The target is a carrier domain-containing protein from a Gemmatimonadota bacterium.

Target sequence: MSDIFEKLIPIFRNVFDDDELIINETTNAEDIDEWDSLAHIRLVISIEKVFELRFTTDEISNLANVGDMAKLIMKKQTSG

Starting nanobody, numbered sequentially rather than by an antibody scheme: QVQLVESGGGSVQAGGSLRLSCAASGVSLSDFLLGWFRQAPGKQREFVAAITDDGDRTYYADSVKGRFTITRDNAKNTMYLQMDSLKPEDTAVYYCNAFRLDDDLRGLDYWGQGTQVTVSS

In silico complex, binder last:
Amino acid sequence: MSDIFEKLIPIFRNVFDDDELIINETTNAEDIDEWDSLAHIRLVISIEKVFELRFTTDEISNLANVGDMAKLIMKKQTSG
Amino acid sequence: QVQLVESGGGSVQAGGSLRLSCAASGVSLSDFLLGWFRQAPGKQREFVAAITDDGDRTYYADSVKGRFTITRDNAKNTMYLQMDSLKPEDTAVYYCNAFRLDDDLRGLDYWGQGTQVTVSS
């Protein structure tokens, strides 16, 4: 699961303001109480900037967990 | 120092319109995700709308979609919320927010002091 998770961890920790936050590929909004629609938007925008990529509206709405985010990032890095 | 100042709040009858403004000083908003939030008495603060730094994507809470429009004017260091077809349920203190990660992945998260919007039936 690679270098992508190493970059996702600080993004999540800063968006949620939690320096001890732990994430794995199954982590989702039920696991993090503050993961509401704003937090989701902040995560997406932050990921786009850090990884230098752009998500579509359909891609954003279909992200169910951190593993899905990492897979989508990997897909876009290999396509782009 | 950094300040975000909301204006344009007030009282209006249901079905009316208001336009909120958020002007920034001490920081350029051009690299920030900008948003509007609101908090009614006894409730948690809720997301209303957001607009990306380049302005090409906007997001809205379902409760306001089709009635509210967020815009930004980077030259004036200001963002706006046009609120049409207002309902009593929209009554709240409205806050503007500016967010981004800096180069060290630290969160920069600025908030205004809030402006009251009251919608009477």
């Amino acid at each position: 699961m690679s270098d992508i998770f190493e970059k996702l961890i600080p993004i999540f920790r800063n968006v949620f303001d939690d320096d001890e936050l732990i994430i794995n590929e199954t982590t989702n909004a039920e696991d993090i109480d503050e993961w509401d629609s704003l937090a989701h938007i902040r995560l997406v925008i932050s990921i786009e900037k850090v990884f230098e990529l752009r998500f579509t509206t359909d891609e954003i709405s279909n992200l169910a967990n951190v593993g899905d985010m990492a897979k989508l990032i990997m897909k876009k890095q290999t396509s782009g | 120092q950094v300040q975000l100042v909301e204006s344009g709040g007030g009282s209006v009858q249901a079905g009316g319109s208001l336009r909120l403004s958020c002007a920034a000083s001490g920081v350029s908003l051009s690299d920030f995700l900008l948003g509007w939030f609101r908090q009614a008495p006894g409730k948690q603060r809720e997301f209303v709308a957001a607009i990306t730094d380049d302005g090409d994507r906007t997001y809205y809470a379902d409760s306001v979609k089709g009635r509210f429009t967020i815009t930004r004017d980077n030259a004036k260091n200001t963002m706006y919320l046009q609120m049409d077809s207002l309902k009593p349920e929209d009554t709240a203190v409205y806050y503007c927010n500016a967010f981004r990660l800096d180069d060290d992945l630290r969160g920069l998260d600025y908030w205004g002091q809030g402006t009251q919007v009251t919608v009477s039936s």

Nothing here is measured in the lab: structures and outcomes alike are computed predictions.

## Design 1: L33A

The binder's L33, in CDR1, rests against target I41, R42 and I45. Trimming it to alanine reduces predicted binding, so the starting design remains the incumbent. A33 reaches only I45, the pose shifts, and binder R57 loses its salt bridge to target E48. Leucine's bulk probably helps seat the binder on this helix.

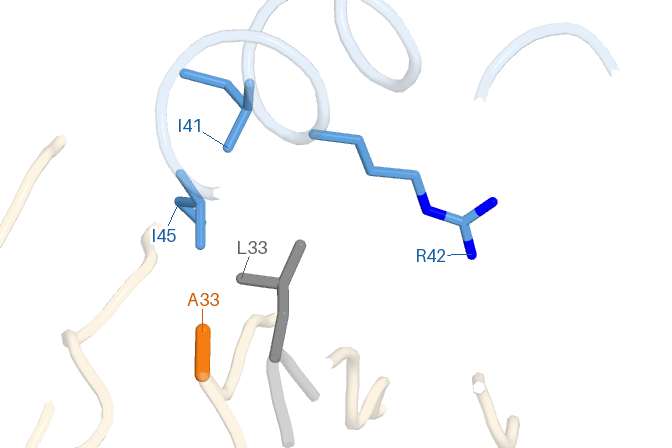
L33A is shown against target I41, R42 and I45, with the old side chain gray, the new one orange and target residues blue. Here and below, any dashes link polar atoms that lie close in one sampled model; only those that persist from model to model count as bonds in the text.

## Design 2: D56E

In CDR2, D56 forms a salt bridge with target R54. Lengthening it to glutamate leaves predicted binding essentially unchanged, and the change is dropped. E56 makes the same bridge, suggesting that either length serves.

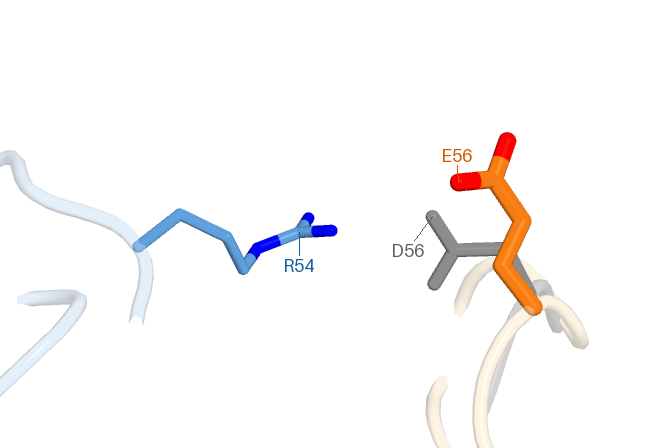
D56E is shown beside target R54.

## Design 3: D53Y

Tyrosine replaces D53, a CDR2 residue paired with target K49. The modelled interaction gets stronger, and this becomes the incumbent. Y53 lies against target I45 and hydrogen-bonds to E48. Covering a hydrophobic side chain while keeping a polar contact seems worth more than the original salt bridge.

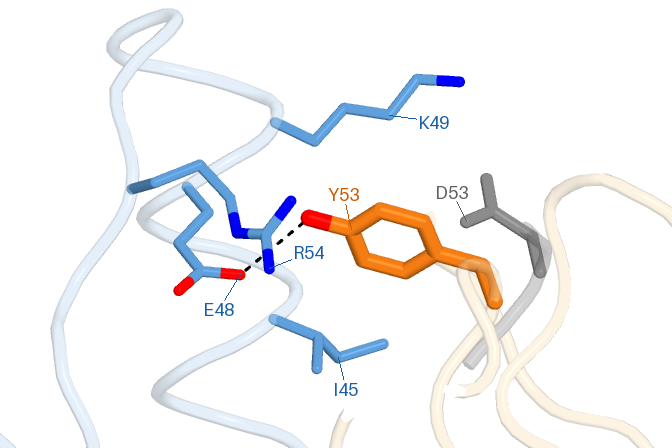
D53Y appears with target I45, E48, K49 and R54.

## Design 4: Y59S

Y59 in CDR2 leans on target I41. With serine there, the design scores level with the incumbent, which stays. S59 only grazes target S37 and I41, while binder T52 picks up target I45. The ring appears dispensable.

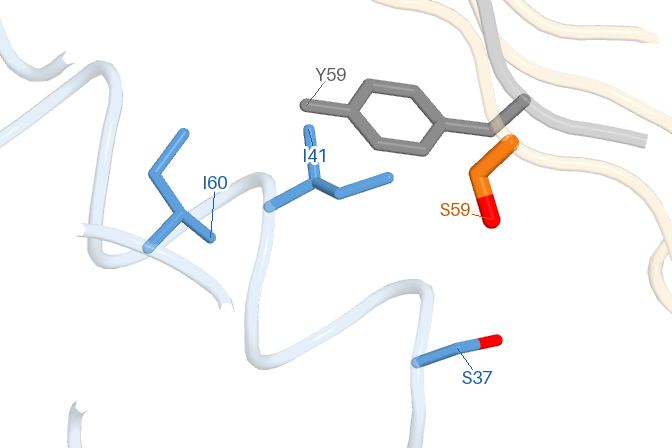
Y59S is drawn with target S37, I41 and I60.

## Design 5: R57I

The CDR2 residue R57 makes a salt bridge to target E48, while sitting near the like charge of target R54. Changing it to isoleucine brings a large predicted loss. I57 merely brushes target T57 and I60. A short, branched hydrophobe cannot pair with E48 and apparently finds little to compensate.

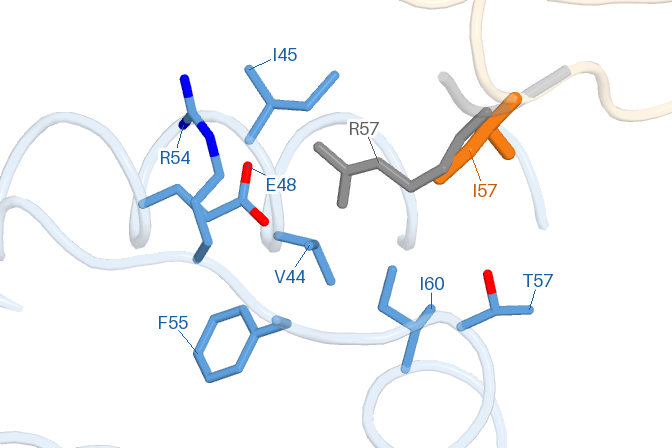
R57I is shown among target E48, R54, T57 and I60.

## Design 6: R57Y

The same arginine, partner to target E48, now becomes tyrosine. This scores far below the incumbent. The binder cannot be placed reliably, so there are no new contacts to interpret; lost charge and an awkward ring are both possible causes.

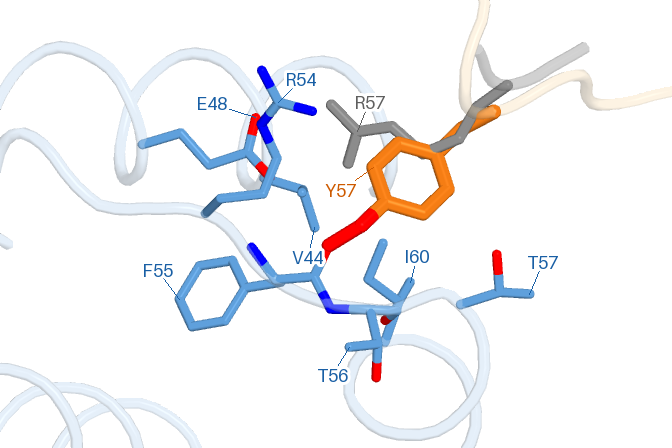
R57Y appears with target V44, E48, R54 and F55.

## Design 7: L105E

In CDR3, L105 contacts target P10 and makes a backbone hydrogen bond to N14. Glutamate here is predicted to weaken binding, so leucine stays. E105 hardly reaches N14, and binder Y53 loses its hydrogen bond to target E48. A carboxylate is probably a poor match for the nonpolar proline ring.

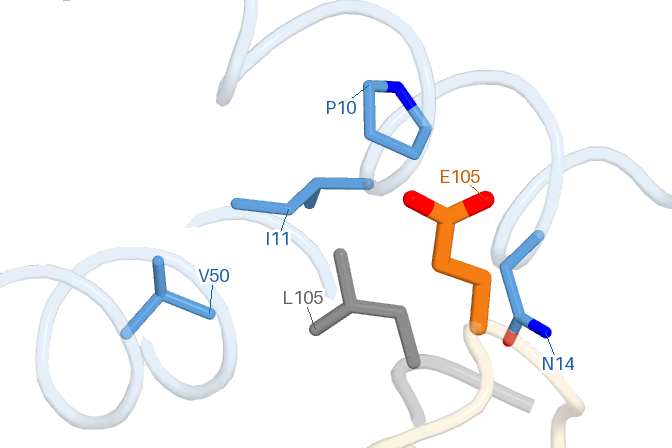
L105E is drawn beside target P10, I11 and N14.

## Design 8: L33E

Glutamate replaces the binder leucine lying across target I41, R42 and I45. Predicted binding is sharply reduced. E33 keeps only I45 and forms no salt bridge with R42, while binder Y53 loses target I45 and E48. Placing a charge against hydrophobic side chains likely adds a cost to the lost packing, even with an arginine nearby.

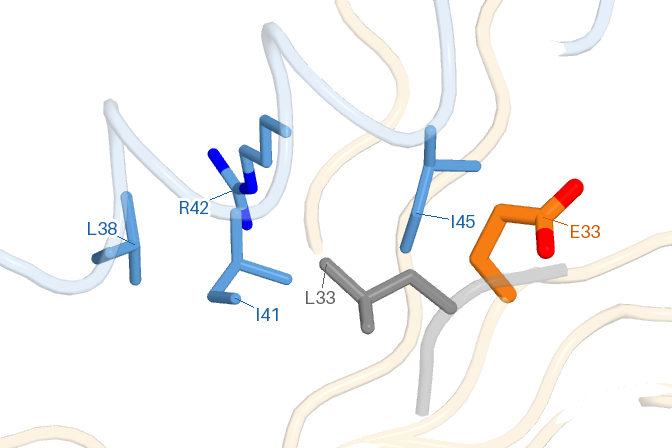
L33E is shown with target L38, I41, R42 and I45.

## Design 9: R57K

Lysine keeps the positive charge with which binder R57 engages target E48. The modelled interaction gets weaker, and arginine is retained. K57 still bridges to E48 and hydrogen-bonds to the backbone of target F55, but binder Y53 loses its I45 and E48 contacts. Charge alone seems insufficient: arginine's reach and flat guanidinium may let both binder residues share E48.

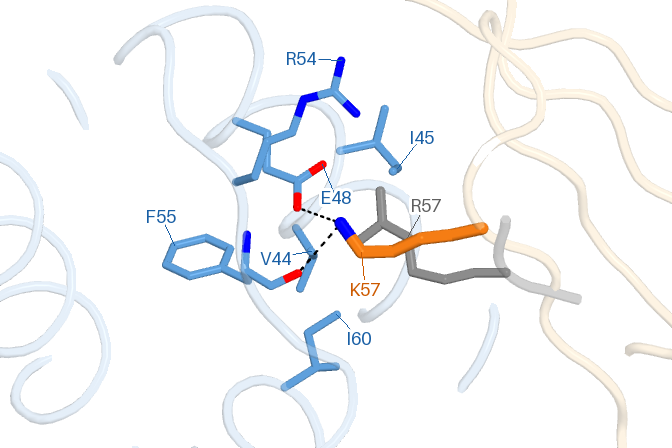
R57K appears among target I45, E48, R54 and F55.

## Design 10: Y59L

Binder Y59, resting on target I41, becomes leucine. The result is a predicted gain and a new incumbent, carrying D53Y+Y59L. L59 sits against target S37, binder T52 gains target I45, and binder Y53 gains packing and a hydrogen bond with target R54. Leucine may let CDR2 settle while supplying contact that serine is too small to make.

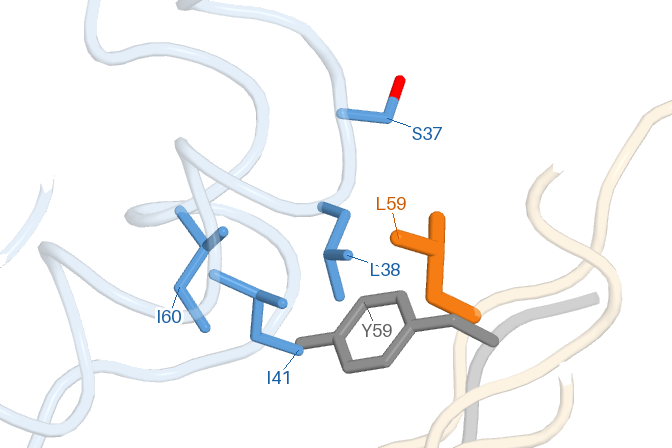
Y59L is drawn with target S37, L38 and I41.

## Design 11: G107R

G107 in CDR3 has no persistent contact with the target. Arginine there is predicted to strengthen binding, making D53Y+Y59L+G107R the incumbent. R107 hydrogen-bonds to the backbone of target N14 and V15 and lies against N14 and D17. Backbone carbonyls at the end of a helix are good partners for arginine. These contacts apparently outweigh both its proximity to target R42 and the loss of binder D109's salt bridge to that residue.

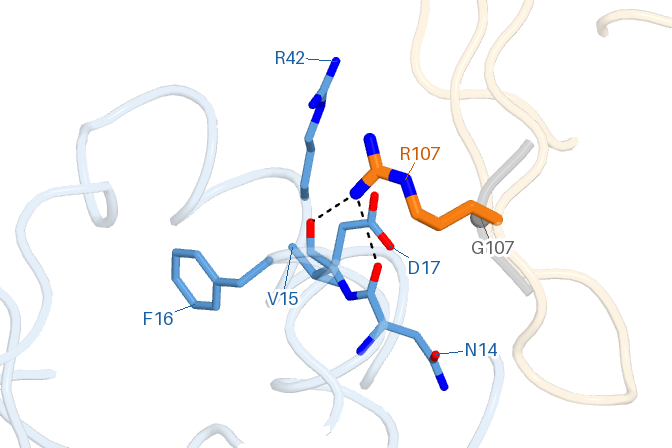
G107R is shown with target N14, V15, D17 and R42.

## Design 12: F99L

The ring of F99, in CDR3, covers target V15 and R42. Swapping it for leucine greatly reduces predicted binding. L99 keeps R42 but not V15, and binder D31 and Y53 lose their contacts with target K49. Hydrophobicity alone seems inadequate, and spanning the two helices probably takes a broad ring.

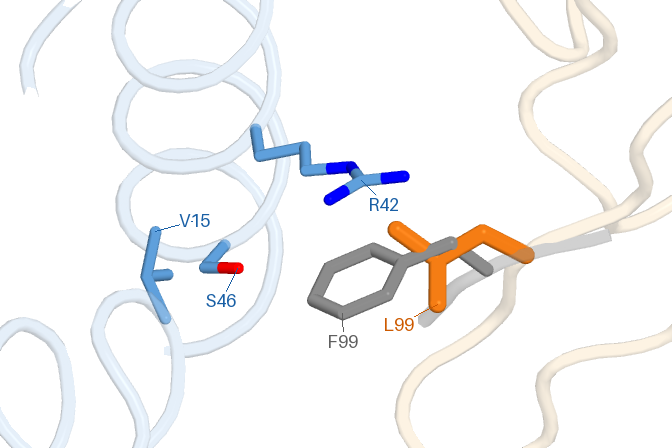
F99L appears beside target V15, R42 and S46.

## Design 13: L101S

Serine replaces L101, a CDR3 residue nestled among target I11, N14, V15 and S46. The modelled interaction gets much weaker. S101 offers just a hydrogen bond to N14, and binder L105 and R107 also lose contacts. That bond presumably cannot pay for leaving a largely nonpolar hollow empty.

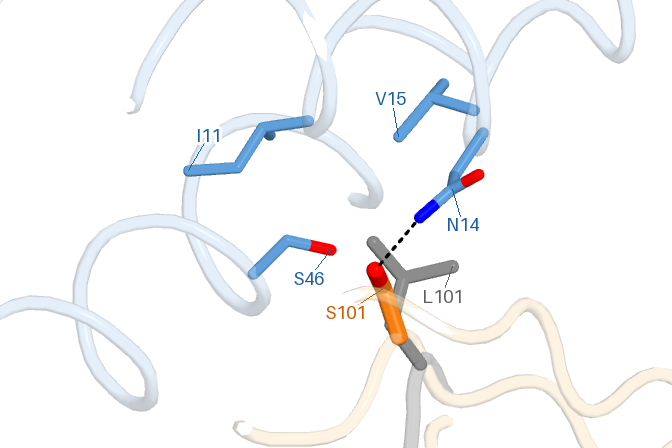
L101S is drawn among target I11, N14, V15 and S46.

## Design 14: A50F

A50 in CDR2 only skims target L38. With phenylalanine in its place, the design scores far below the incumbent. F50 reaches target I41, but binder T52 loses that same residue and binder D54 stops packing against target R54. The ring likely crowds an already occupied surface.

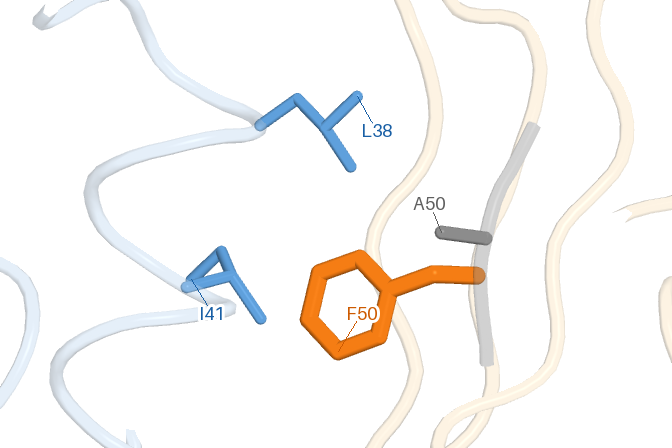
A50F is shown against target L38 and I41.

## Design 15: Y53D

Binder Y53 now touches target I45 and K49 and hydrogen-bonds to E48. Restoring the original aspartate gives a predicted loss, so tyrosine stays. D53 finds no lasting contact, not even its former bridge to K49, and binder D31 loses its own bridge there. This supports the value of the ring in the present background too.

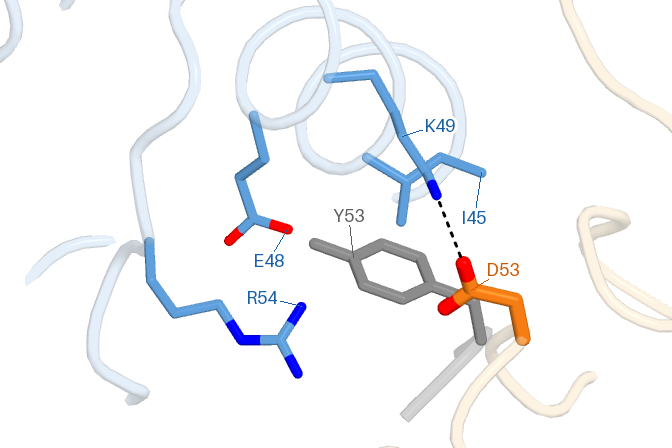
Y53D appears with target I45, E48 and K49.

## Design 16: L105Y

Tyrosine replaces binder L105, which lies on target P10 and I11 with a backbone hydrogen bond to N14. Predicted binding is about the same, and the incumbent stands. Y105 preserves those contacts and adds target V50. The site seems to accept either large side chain with a nonpolar surface, though the extra contact brings no evident benefit.

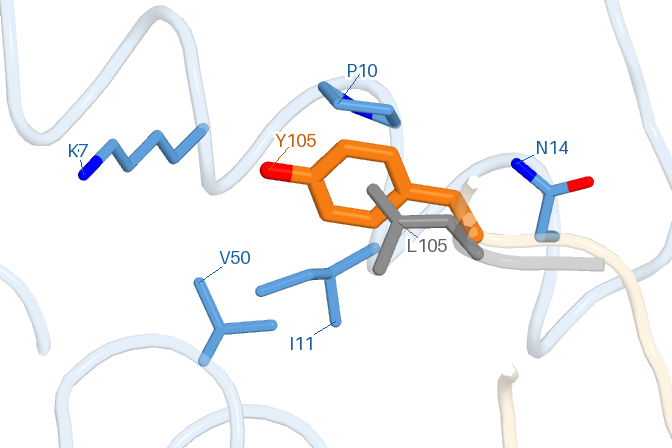
L105Y is drawn with target P10, I11, N14 and V50.

## Design 17: R57G

Glycine removes the side chain of binder R57, which now bridges to target E48 and hydrogen-bonds to the F55 backbone. The design scores below the incumbent. G57 makes no stable contact, and binder T52 comes off target I41 and I45. The loss is milder than with isoleucine or tyrosine, perhaps because ill-fitting bulk costs more than a gap, although those faced an earlier incumbent.

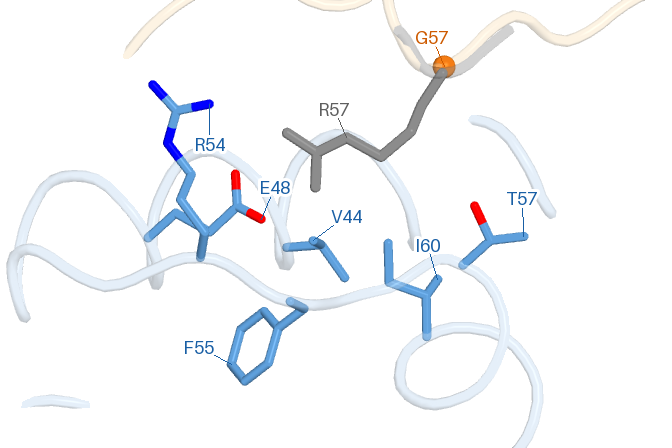
R57G is shown among target E48, R54 and F55.

## Design 18: D54Y

D54 in CDR2 lies against target R54 and forms a salt bridge with it. Tyrosine is predicted to weaken binding and is not kept. Y54 retains the packing without the charge pairing, and binder Y53 loses target I45 and E48. The acid probably helps hold this loop in position.

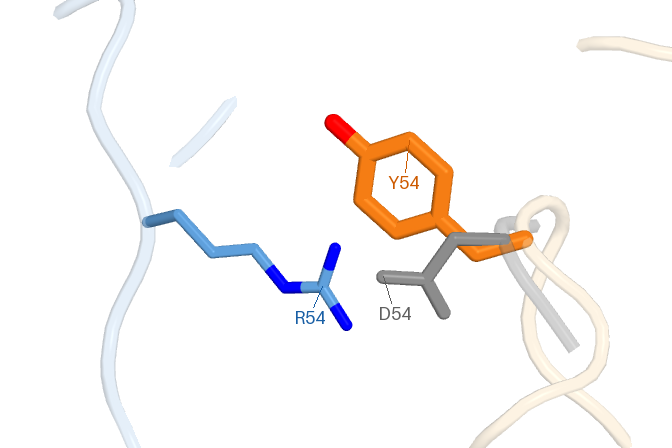
D54Y appears beside target R54.

## What the predictions favor

The best design is D53Y+Y59L+G107R, which scores far above the start and has a confidently modelled interface.

Final sequence: QVQLVESGGGSVQAGGSLRLSCAASGVSLSDFLLGWFRQAPGKQREFVAAITYDGDRTLYADSVKGRFTITRDNAKNTMYLQMDSLKPEDTAVYYCNAFRLDDDLRRLDYWGQGTQVTVSS

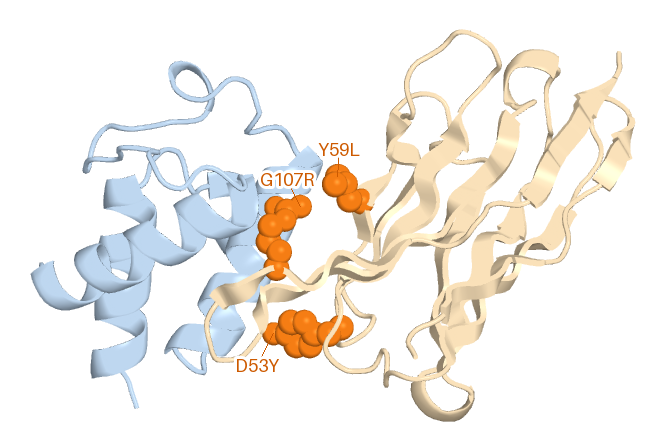
The final complex is shown with the target pale blue, the binder pale orange and the side chains of D53Y+Y59L+G107R as orange spheres.

The predictions favor a well-fitted hydrophobic center. Binder L33 covers target I41, R42 and I45, the ring of binder F99 spans target V15 and R42, and binder L101 fills the space by target I11 and V15. Binder position 105 takes leucine or tyrosine against target P10, and at binder position 59 leucine does better than tyrosine or serine. Framework F37 and F47 contact target L38, though neither is tested.

Around this center, they favor specific polar partners: tyrosine at binder position 53 for target I45 and E48, aspartate at 54 for target R54, arginine at 57 for target E48, and arginine at 107 for the target backbone at N14 and V15. They disfavor smaller side chains at binder positions 33, 99 and 101, glutamate at 33 or 105, a bulky ring at 50, and every replacement tried for R57, even lysine.